Side-chain substitutions in an antibody Fv against a GST N-terminal domain-containing protein

The target, a GST N-terminal domain-containing protein from unclassified Candidatus Omnitrophota (possibly one domain of it): MLELFHFEDCPYCQKVRRKLEALDVSYLSHPSPGGSIKREFLNRFMPDLQFPLLVDVEKNIFMFESDDICNYLEKTYAKSK

The starting Fv: VH: QVQLVQSGGGVVQPGRSLKLSCLASGYNFTLTSANWVKQRPGRGLEWIGRISYYNDETHYNQDFKDRFTISRDKSKNTLYLQMNSLRPEDTAVYYCARLPDDDRQDWGQGTLVTVSS VL: DIQMTQSPSTLSASVGDRVTITCKASENIDGLLSWYQQKPGKAPKLLIYGASSLQTGVPSRFSGSGSGTDFTLTISSLQPDDFATYYCGQDFNPPRTFGQGTKVEVK

Predicted complex (target, then binder):
Amino acid sequence: MLELFHFEDCPYCQKVRRKLEALDVSYLSHPSPGGSIKREFLNRFMPDLQFPLLVDVEKNIFMFESDDICNYLEKTYAKSK
Amino acid sequence: QVQLVQSGGGVVQPGRSLKLSCLASGYNFTLTSANWVKQRPGRGLEWIGRISYYNDETHYNQDFKDRFTISRDKSKNTLYLQMNSLRPEDTAVYYCARLPDDDRQDWGQGTLVTVSS
Amino acid sequence: DIQMTQSPSTLSASVGDRVTITCKASENIDGLLSWYQQKPGKAPKLLIYGASSLQTGVPSRFSGSGSGTDFTLTISSLQPDDFATYYCGQDFNPPRTFGQGTKVEVK
């Protein structure tokens, strides 16, 4: 199960959302705008929290940085070429 | 306090190799990839590539892929740029940088490499 | 590769002037544009990220706007510390690319 912590006005999050759309991959959306309960909780436990945050439960992975996320998604979920 | 301290530059002859170093401190727990950026005298900035914090996978600007190699030593908190078959057009200041998706960018002080006879 | 075109290349201005620098991307980059200031002998300093988000510690006279392909950096009232070279950069699609720079110099 892929999960994405993101927010609507985040350009880096939009880069990841577009990658997921292009790969035809479903994911659980966790809207996490400033002031949200999700963001406040994550900030207490993750000292270098960034958005977007991708969690891949099946691979036991979580990662920051949209470039790394997009590369991971491409390598892991892209159809064969 | 985040610091990126660079070393390893100098004057070298064409065709030689040089290895640049970038010592990182103040963020041993960051989940941030490391980057190299080139700036020729009087010219703009060129991204060379990066090494992913996640799996040490490297990604390069195609202009540098065949002569430059990015690596790091996690035990020493040090990022490297190996430059081979140096040419006069490689004369530049080289920056290491942390470029996350937010305002927490950090740049090294720059290392001058001069390639001349 | 996404080409970034800045204009003007050089700008002569006086303290107190309103300064506008533009940056055009060769294709849509959404809002994934940063603005940098660089002084001689120094590394680039991030001013604005995400097209319009002001870096902590950057004076409020700096502002950024735009989305898609057309972006603007504005300095509302130029100060002596603002004479420098300015770069835009995109991180929408690798490789990261930068504009050629705009030198803001004293008139």
């Amino acid at each position: 199960m892929l999960e994405l912590f993101h927010f609507e006005d985040c350009p880096y999050c939009q880069k990841v959302r577009r990658k997921l759309e292009a790969l035809d991959v479903s994911y659980l959306s966790h809207p996490s705008p400033g002031g949200s309960i999700k963001r406040e909780f994550l900030n207490r436990f993750m000292p270098d929290l960034q958005f977007p945050l991708l969690v891949d439960v099946e691979k036991n992975i979580f990662m920051f940085e949209s470039d790394d996320i997009c590369n991971y998604l491409e390598k892991t979920y892209a159809k064969s070429k | 306090q985040v610091q990126l301290v660079q070393s390893g530059g100098g004057v070298v002859q064409p065709g030689r190799s040089l290895k640049l170093s970038c010592l990182a401190s103040g963020y041993n727990f960051t989940l941030t990839s490391a980057n190299w950026v080139k700036q020729r005298p009087g010219r703009g900035l060129e991204w060379i590539g990066r090494i992913s914090y996640y799996n040490d996978e490297t990604h390069y600007n195609q202009d540098f892929k065949d002569r430059f190699t990015i690596s790091r030593d996690k035990s020493k908190n040090t990022l490297y740029l190996q430059m081979n078959s140096l040419r006069p057009e490689d004369t530049a200041v080289y920056y290491c940088a942390r470029l996350p998706d937010d305002d927490r960018q950090d740049w090294g002080q720059g290392t001058l490499v001069t390639v001349s006879s | 590769d996404i080409q970034m075109t800045q204009s003007p290349s050089t700008l002569s201005a006086s303290v107190g002037d309103r300064v506008t620098i533009t940056c055009k991307a060769s294709e849509n980059i959404d809002g994934l544009l940063s603005w940098y200031q660089q002084k001689p002998g120094k590394a680039p300093k991030l001013l604005i990220y995400g097209a319009s988000s002001l870096q902590t510690g950057v004076p409020s006279r700096f502002s950024g706007s735009g989305s898609g392909t057309d972006f603007t950096l504005t300095i509302s009232s130029l100060q002596p510390d603002d004479f420098a070279t300015y770069y835009c950069g995109q991180d929408f699609n690798p490789p990261r690319t930068f504009g050629q720079g705009t030198k803001v110099e004293v008139k």

Residues are numbered sequentially along each chain; antibody residues carry VH or VL, and all others belong to the target. Every structure and outcome was computed by prediction, not measured in an assay.

The site combined an acidic stretch (Glu65, Asp67, Asp68), a helical patch bearing Pro11, Tyr12, Lys15 and Arg18, and the hydrophobic strand residues Ile61 and Met63. At the start, VH Ser33, VH Arg50 and VH Ser52 converged on Asp68, VH Tyr54 covered the strand residues, and VH Glu57 paired with Lys75. CDR-H3 reached Asp48 to Gln50 and Ser66, while VL met the helical patch. Each candidate was made from the running best, and its substitutions were kept only if it took that place.

1. VL Pro94→Phe, in CDR-L3, outperformed the starting design in silico and became the running best. Proline had only grazed Asp67, whereas the phenyl ring packed against it. VL Arg96 gained a salt bridge to Asp67 and VH Tyr54 reached Tyr72, although VH Ser33 lost a hydrogen bond to Glu65. The larger side chain probably filled a gap beside the helix.

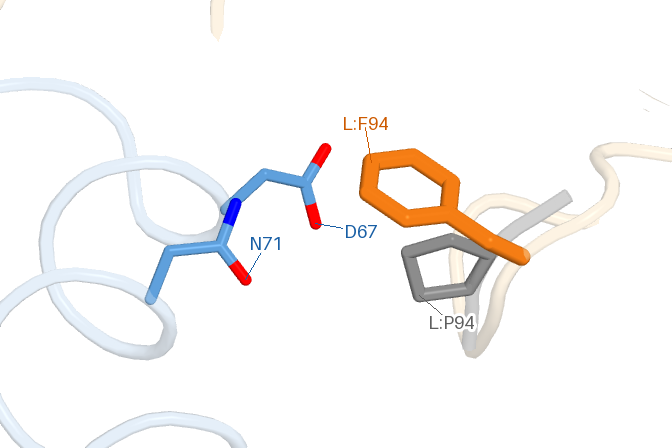
VL Pro94→Phe beside target Asp67 and Asn71, with the old side chain gray, the new one orange and the target's residues blue. In every panel, a dashed line is a polar contact in that particular model; a bond that most other predictions lack is treated as absent in the text.

2. VH Pro100→His with VL Asp30→Glu performed about level with the running best. In CDR-H3, histidine hydrogen-bonded to Gln50 and Glu65, which proline had scarcely reached. In CDR-L1, the longer glutamate kept the salt bridge to Arg18 and added packing. The extra contacts brought no net gain, perhaps because polar groups must give up water to form them.

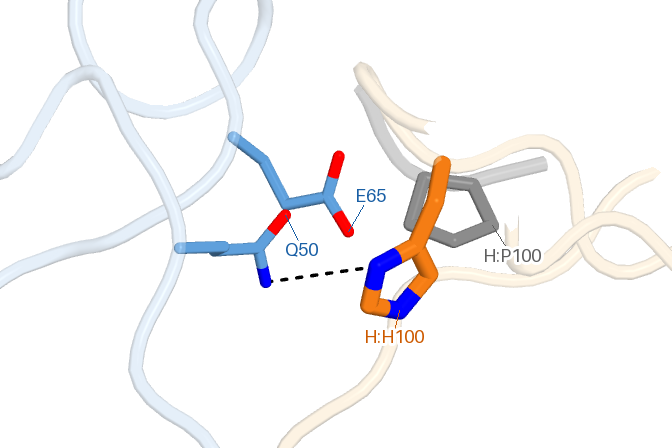
VH Pro100→His with target Gln50 and Glu65.

3. With VH Arg50→Leu and VH Tyr54→Phe, both in CDR-H2, the candidate underperformed in silico. Arginine had formed salt bridges with Glu65 and Asp68 and lain against Asp67; leucine made no lasting contact. Phenylalanine preserved the tyrosine's packing on Ile61, Met63 and Tyr72. Losing a positive charge opposite the acidic stretch was therefore the likelier cause, though neither substitution was tried alone.

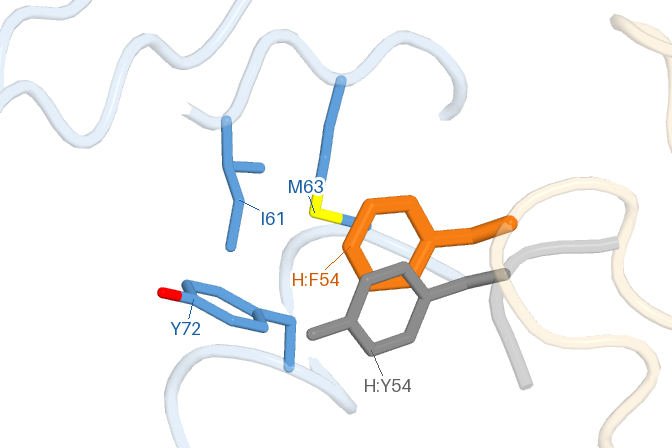
VH Tyr54→Phe with target Ile61, Met63 and Tyr72.

4. VH Leu31→Tyr and VL Tyr49→Asn left the computed standing essentially unchanged. The CDR-H1 leucine had brushed Glu65, and its replacement found no stable partner. The VL framework position stayed at the fringe of Tyr12 with either side chain. Both positions appeared peripheral, and even the accompanying loss of the salt bridge between VH Arg50 and Glu65 carried no evident net cost.

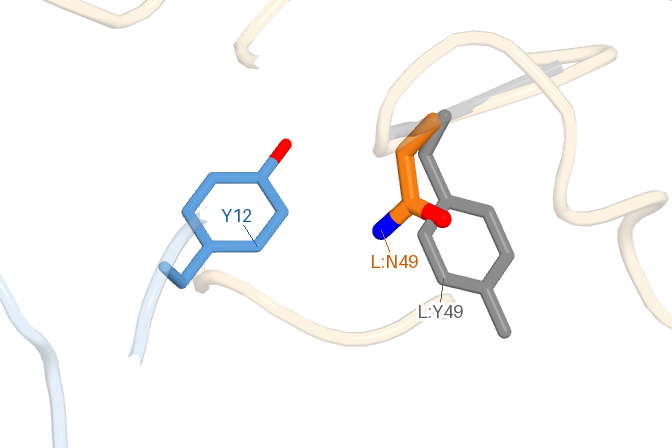
VL Tyr49→Asn near target Tyr12.

5. The candidate carrying VH Tyr53→Ser and VL Phe94→Leu roughly matched the running best. In CDR-H2, serine retained the hydrogen bond to the Phe64 backbone and replaced ring packing on Asp68 with hydrogen bonding. VH Ser33 and VH Ser52 lost their bonds to Asp68, while VH Leu31 settled against Phe62 and Phe64. Like the phenylalanine before it, VL Leu94 packed on Asp67, suggesting that an aromatic ring was not essential there.

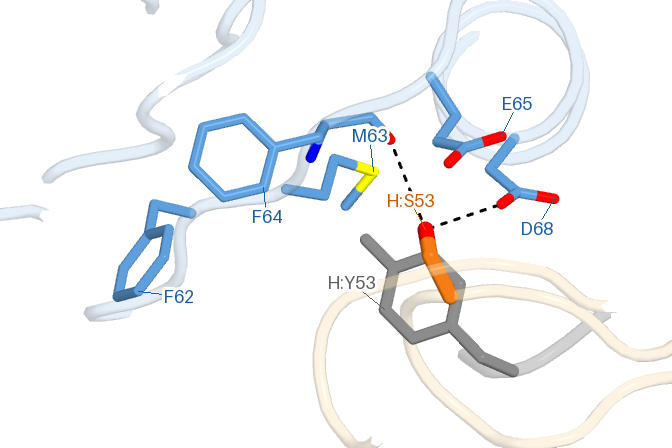
VH Tyr53→Ser with target Phe64, Glu65 and Asp68.

6. Combining VH Asp101→Asn with VL Gly50→Ser gave a candidate that underperformed in silico. The CDR-H3 amide kept the aspartate's hydrogen bonds to Ser66, but lost packing on Tyr12 and Ser66 and a backbone hydrogen bond to Gln50. In CDR-L2, serine pressed on Pro11, which glycine had hardly met. Either a looser fit of CDR-H3 or crowding at Pro11 could have been responsible.

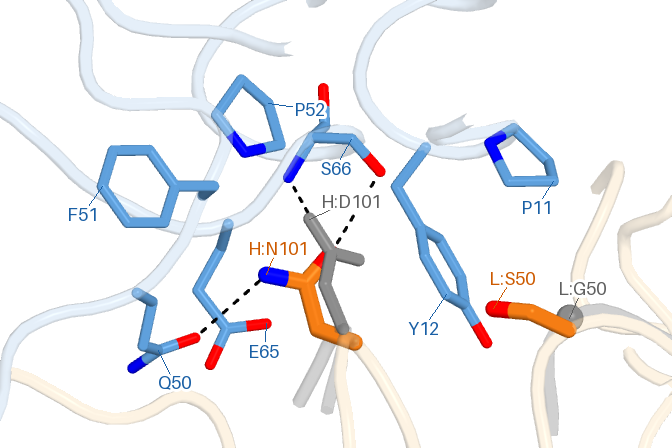
VH Asp101→Asn and VL Gly50→Ser with target Pro11, Tyr12, Gln50, Glu65 and Ser66.

7. VH Ser52→Asp together with VL Phe94→Trp underperformed the running best. The CDR-H2 serine had hydrogen-bonded to Asp68, and aspartate instead set one negative charge against another. Tryptophan hydrogen-bonded to Asp67 and packed on both Asp67 and Asn71, although VH Arg50 no longer lay against Asp67. Repulsion plausibly outweighed anything the indole offered, but its bulk could not be excluded as a cause.

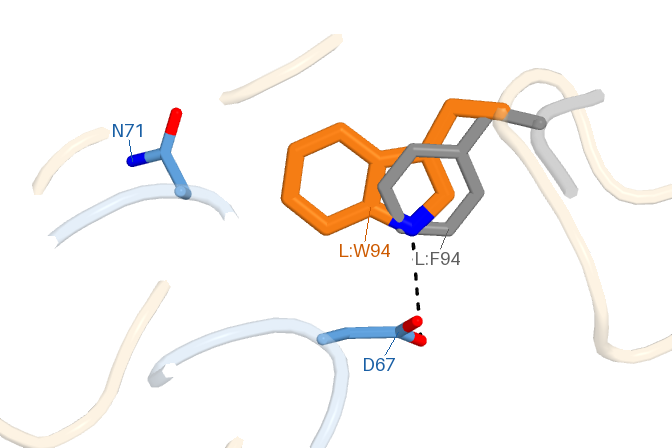
VL Phe94→Trp with target Asp67 and Asn71.

8. The pairing of VH Ser52→Ala and VL Phe94→Tyr underperformed in silico. Lacking a hydroxyl, alanine gave up the hydrogen bond to Asp68 and remained only marginally in contact. Tyrosine packed on Asp67 as phenylalanine had. Since this substitution at VH position 52 added no charge, the result suggested that the hydroxyl itself mattered, unless the tyrosine bore a cost of its own.

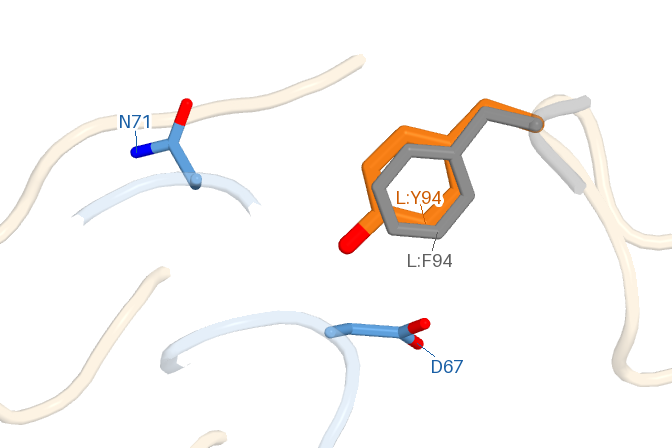
VL Phe94→Tyr with target Asp67 and Asn71.

9. When VH Ser33→Lys accompanied VH Ser52→Ala, the candidate underperformed the running best. Both serines had hydrogen-bonded to Asp68, and neither replacement did. Despite its complementary charge, the CDR-H1 lysine formed no salt bridge and merely skimmed Glu65; VH Arg50 also lost its packing on Asp67. Short, well-placed donors seemed to suit this carboxylate better than an additional long, flexible cation.

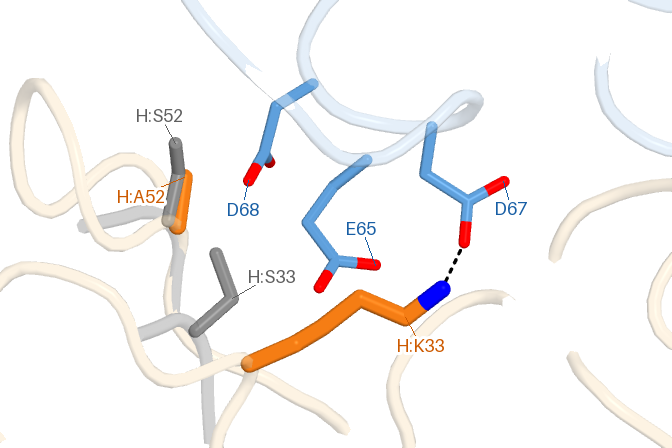
VH Ser33→Lys and VH Ser52→Ala with target Glu65, Asp67 and Asp68.

10. On its own, VL Phe94→Val underperformed in silico. The packing on Asp67 disappeared, and valine held no other contact. Hydrophobicity alone was evidently insufficient: valine, like the original proline, was probably too short to span a distance that leucine and phenylalanine could cover.

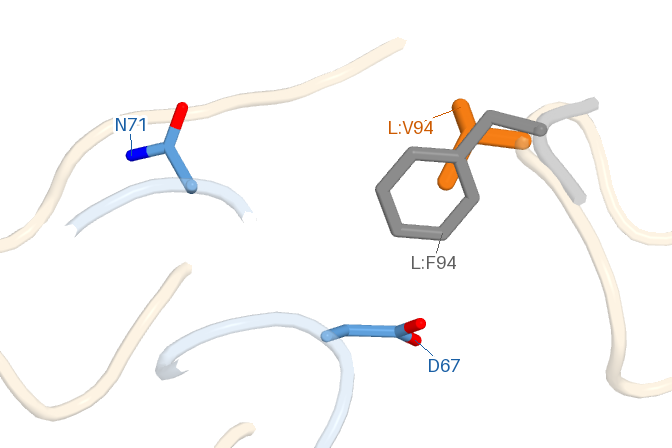
VL Phe94→Val with target Asp67 and Asn71.

11. Little changed in the computed outcome with VL Leu32→Asn and VL Arg96→Lys. In CDR-L1, leucine had rested on Pro11, Tyr12 and Lys15, whereas asparagine kept only Pro11. In CDR-L3, lysine preserved the salt bridge to Asp67 but lay near the like charge of Lys15. VH Tyr53 gained packing on Glu65. The contacts did not clearly explain why the apparent drawbacks were tolerated.

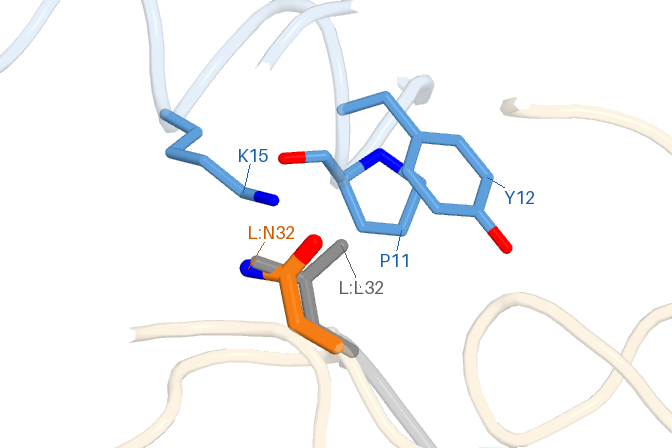
VL Leu32→Asn with target Pro11, Tyr12 and Lys15.

12. VH Tyr53→Asp with VL Ser34→Lys underperformed the running best. Aspartate forfeited the hydrogen bond to the Phe64 backbone and the packing on Asp68, and placed negative charge near Glu65 and Asp68. VH Ser33 switched its hydrogen bond from Asp68 to Glu65. The CDR-L1 lysine, like the serine, stayed at the edge of Tyr12. Because serine had been tolerated at VH position 53, repulsion and the lost hydrogen bond were likelier causes than removal of the ring.

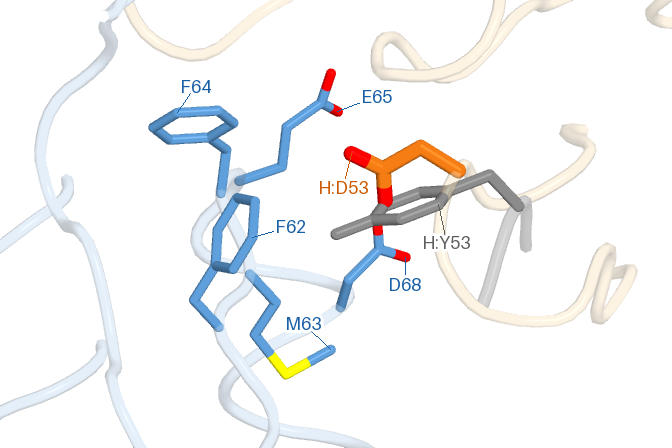
VH Tyr53→Asp with target Phe64, Glu65 and Asp68.

13. The single substitution VL Phe94→Asn underperformed in silico. Asparagine scarcely reached Asp67, and the disturbance spread: VH Tyr54 left Tyr72, while VH Asp101 lost its packing on Tyr12 and lay near the like charges of Glu65 and Asp67. A larger side chain at VL position 94 thus appeared to help seat the wider interface.

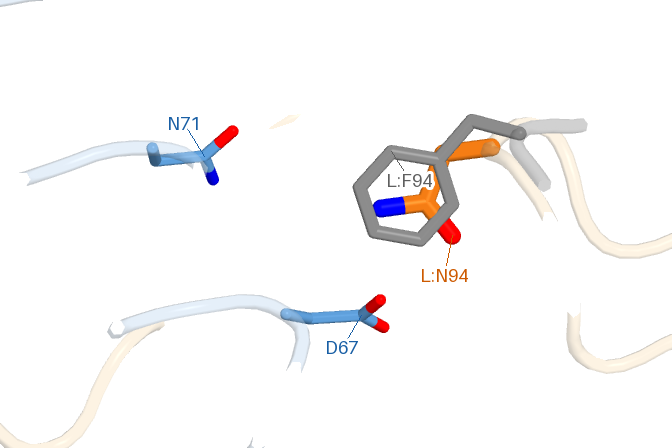
VL Phe94→Asn with target Asp67 and Asn71.

14. VL Asp30→Tyr combined with VL Phe92→Asp outperformed the running best in silico and replaced it. Tyrosine surrendered the salt bridge to Arg18 but packed against that side chain. The new CDR-L3 aspartate, where phenylalanine had only brushed Lys15, took over the salt bridge. Arg18 now had both a charge partner and an aromatic neighbor, a plausible basis for the gain, though the separate contributions were unresolved.

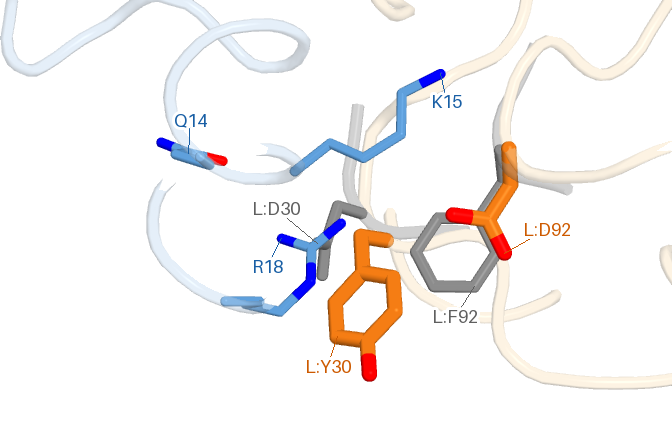
VL Asp30→Tyr and VL Phe92→Asp with target Gln14, Lys15 and Arg18.

15. With VH Thr30→Asp and VH Pro100→Gly, the candidate outperformed in silico and became the running best. Neither residue at the CDR-H1 position held a contact, and glycine only grazed Glu65. Nearby, VH Asp102 gained packing on Tyr12 and VH Arg104 on Gln50, while VH Asp101 lost its backbone hydrogen bond to Gln50. Glycine may have let CDR-H3 resettle, but direct contacts did not explain the gain, and neither substitution was isolated.

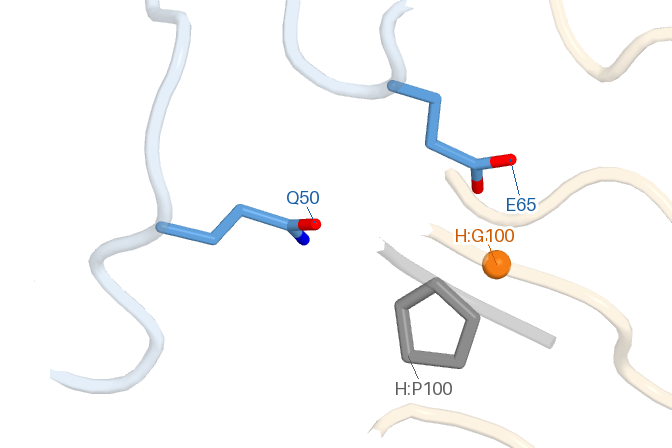
VH Pro100→Gly with target Gln50 and Glu65.

Candidate 15 was the best overall, carrying VH Thr30→Asp, VH Pro100→Gly, VL Asp30→Tyr, VL Phe92→Asp and VL Pro94→Phe. It far outperformed the starting design in silico, and its interface was predicted with confidence.

Its sequence: VH: QVQLVQSGGGVVQPGRSLKLSCLASGYNFDLTSANWVKQRPGRGLEWIGRISYYNDETHYNQDFKDRFTISRDKSKNTLYLQMNSLRPEDTAVYYCARLGDDDRQDWGQGTLVTVSS VL: DIQMTQSPSTLSASVGDRVTITCKASENIYGLLSWYQQKPGKAPKLLIYGASSLQTGVPSRFSGSGSGTDFTLTISSLQPDDFATYYCGQDDNFPRTFGQGTKVEVK

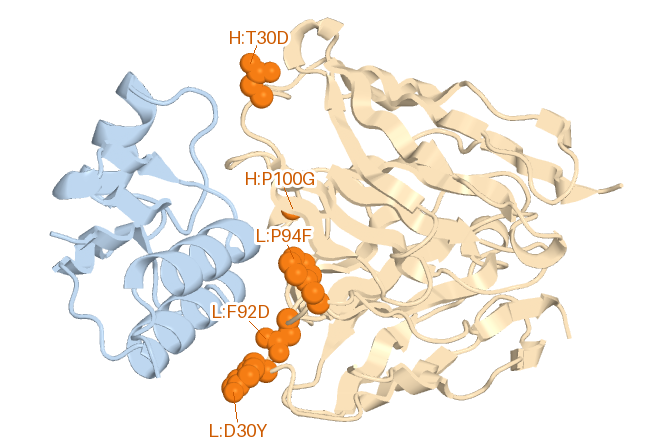
The whole final complex, with the target pale blue, the Fv pale orange and side chains that differ from the start as orange spheres.

Opposite the acidic stretch, the predictions favored cations and small hydrogen-bond donors: VH Arg50 for Glu65 and Asp68, VH Ser33 and VH Ser52 for Asp68, and arginine or lysine at VL position 96 for Asp67. They also favored a nonpolar side chain at VL position 94 long enough to reach Asp67, with phenylalanine best supported and leucine tolerated. Arg18 was best served by VL Asp92 together with VL Tyr30. The preferred design kept an aromatic ring at VH position 54 over Ile61, Met63 and Tyr72, a donor at VH position 53 for the Phe64 backbone, and VH Asp101 against Tyr12 and Ser66, preceded by glycine.

The predictions argued against short side chains at VL position 94. Less directly, since these came in paired substitutions, they also disfavored carboxylates at VH positions 52 and 53, and removal of the VH Arg50 charge or the VH Ser52 hydroxyl.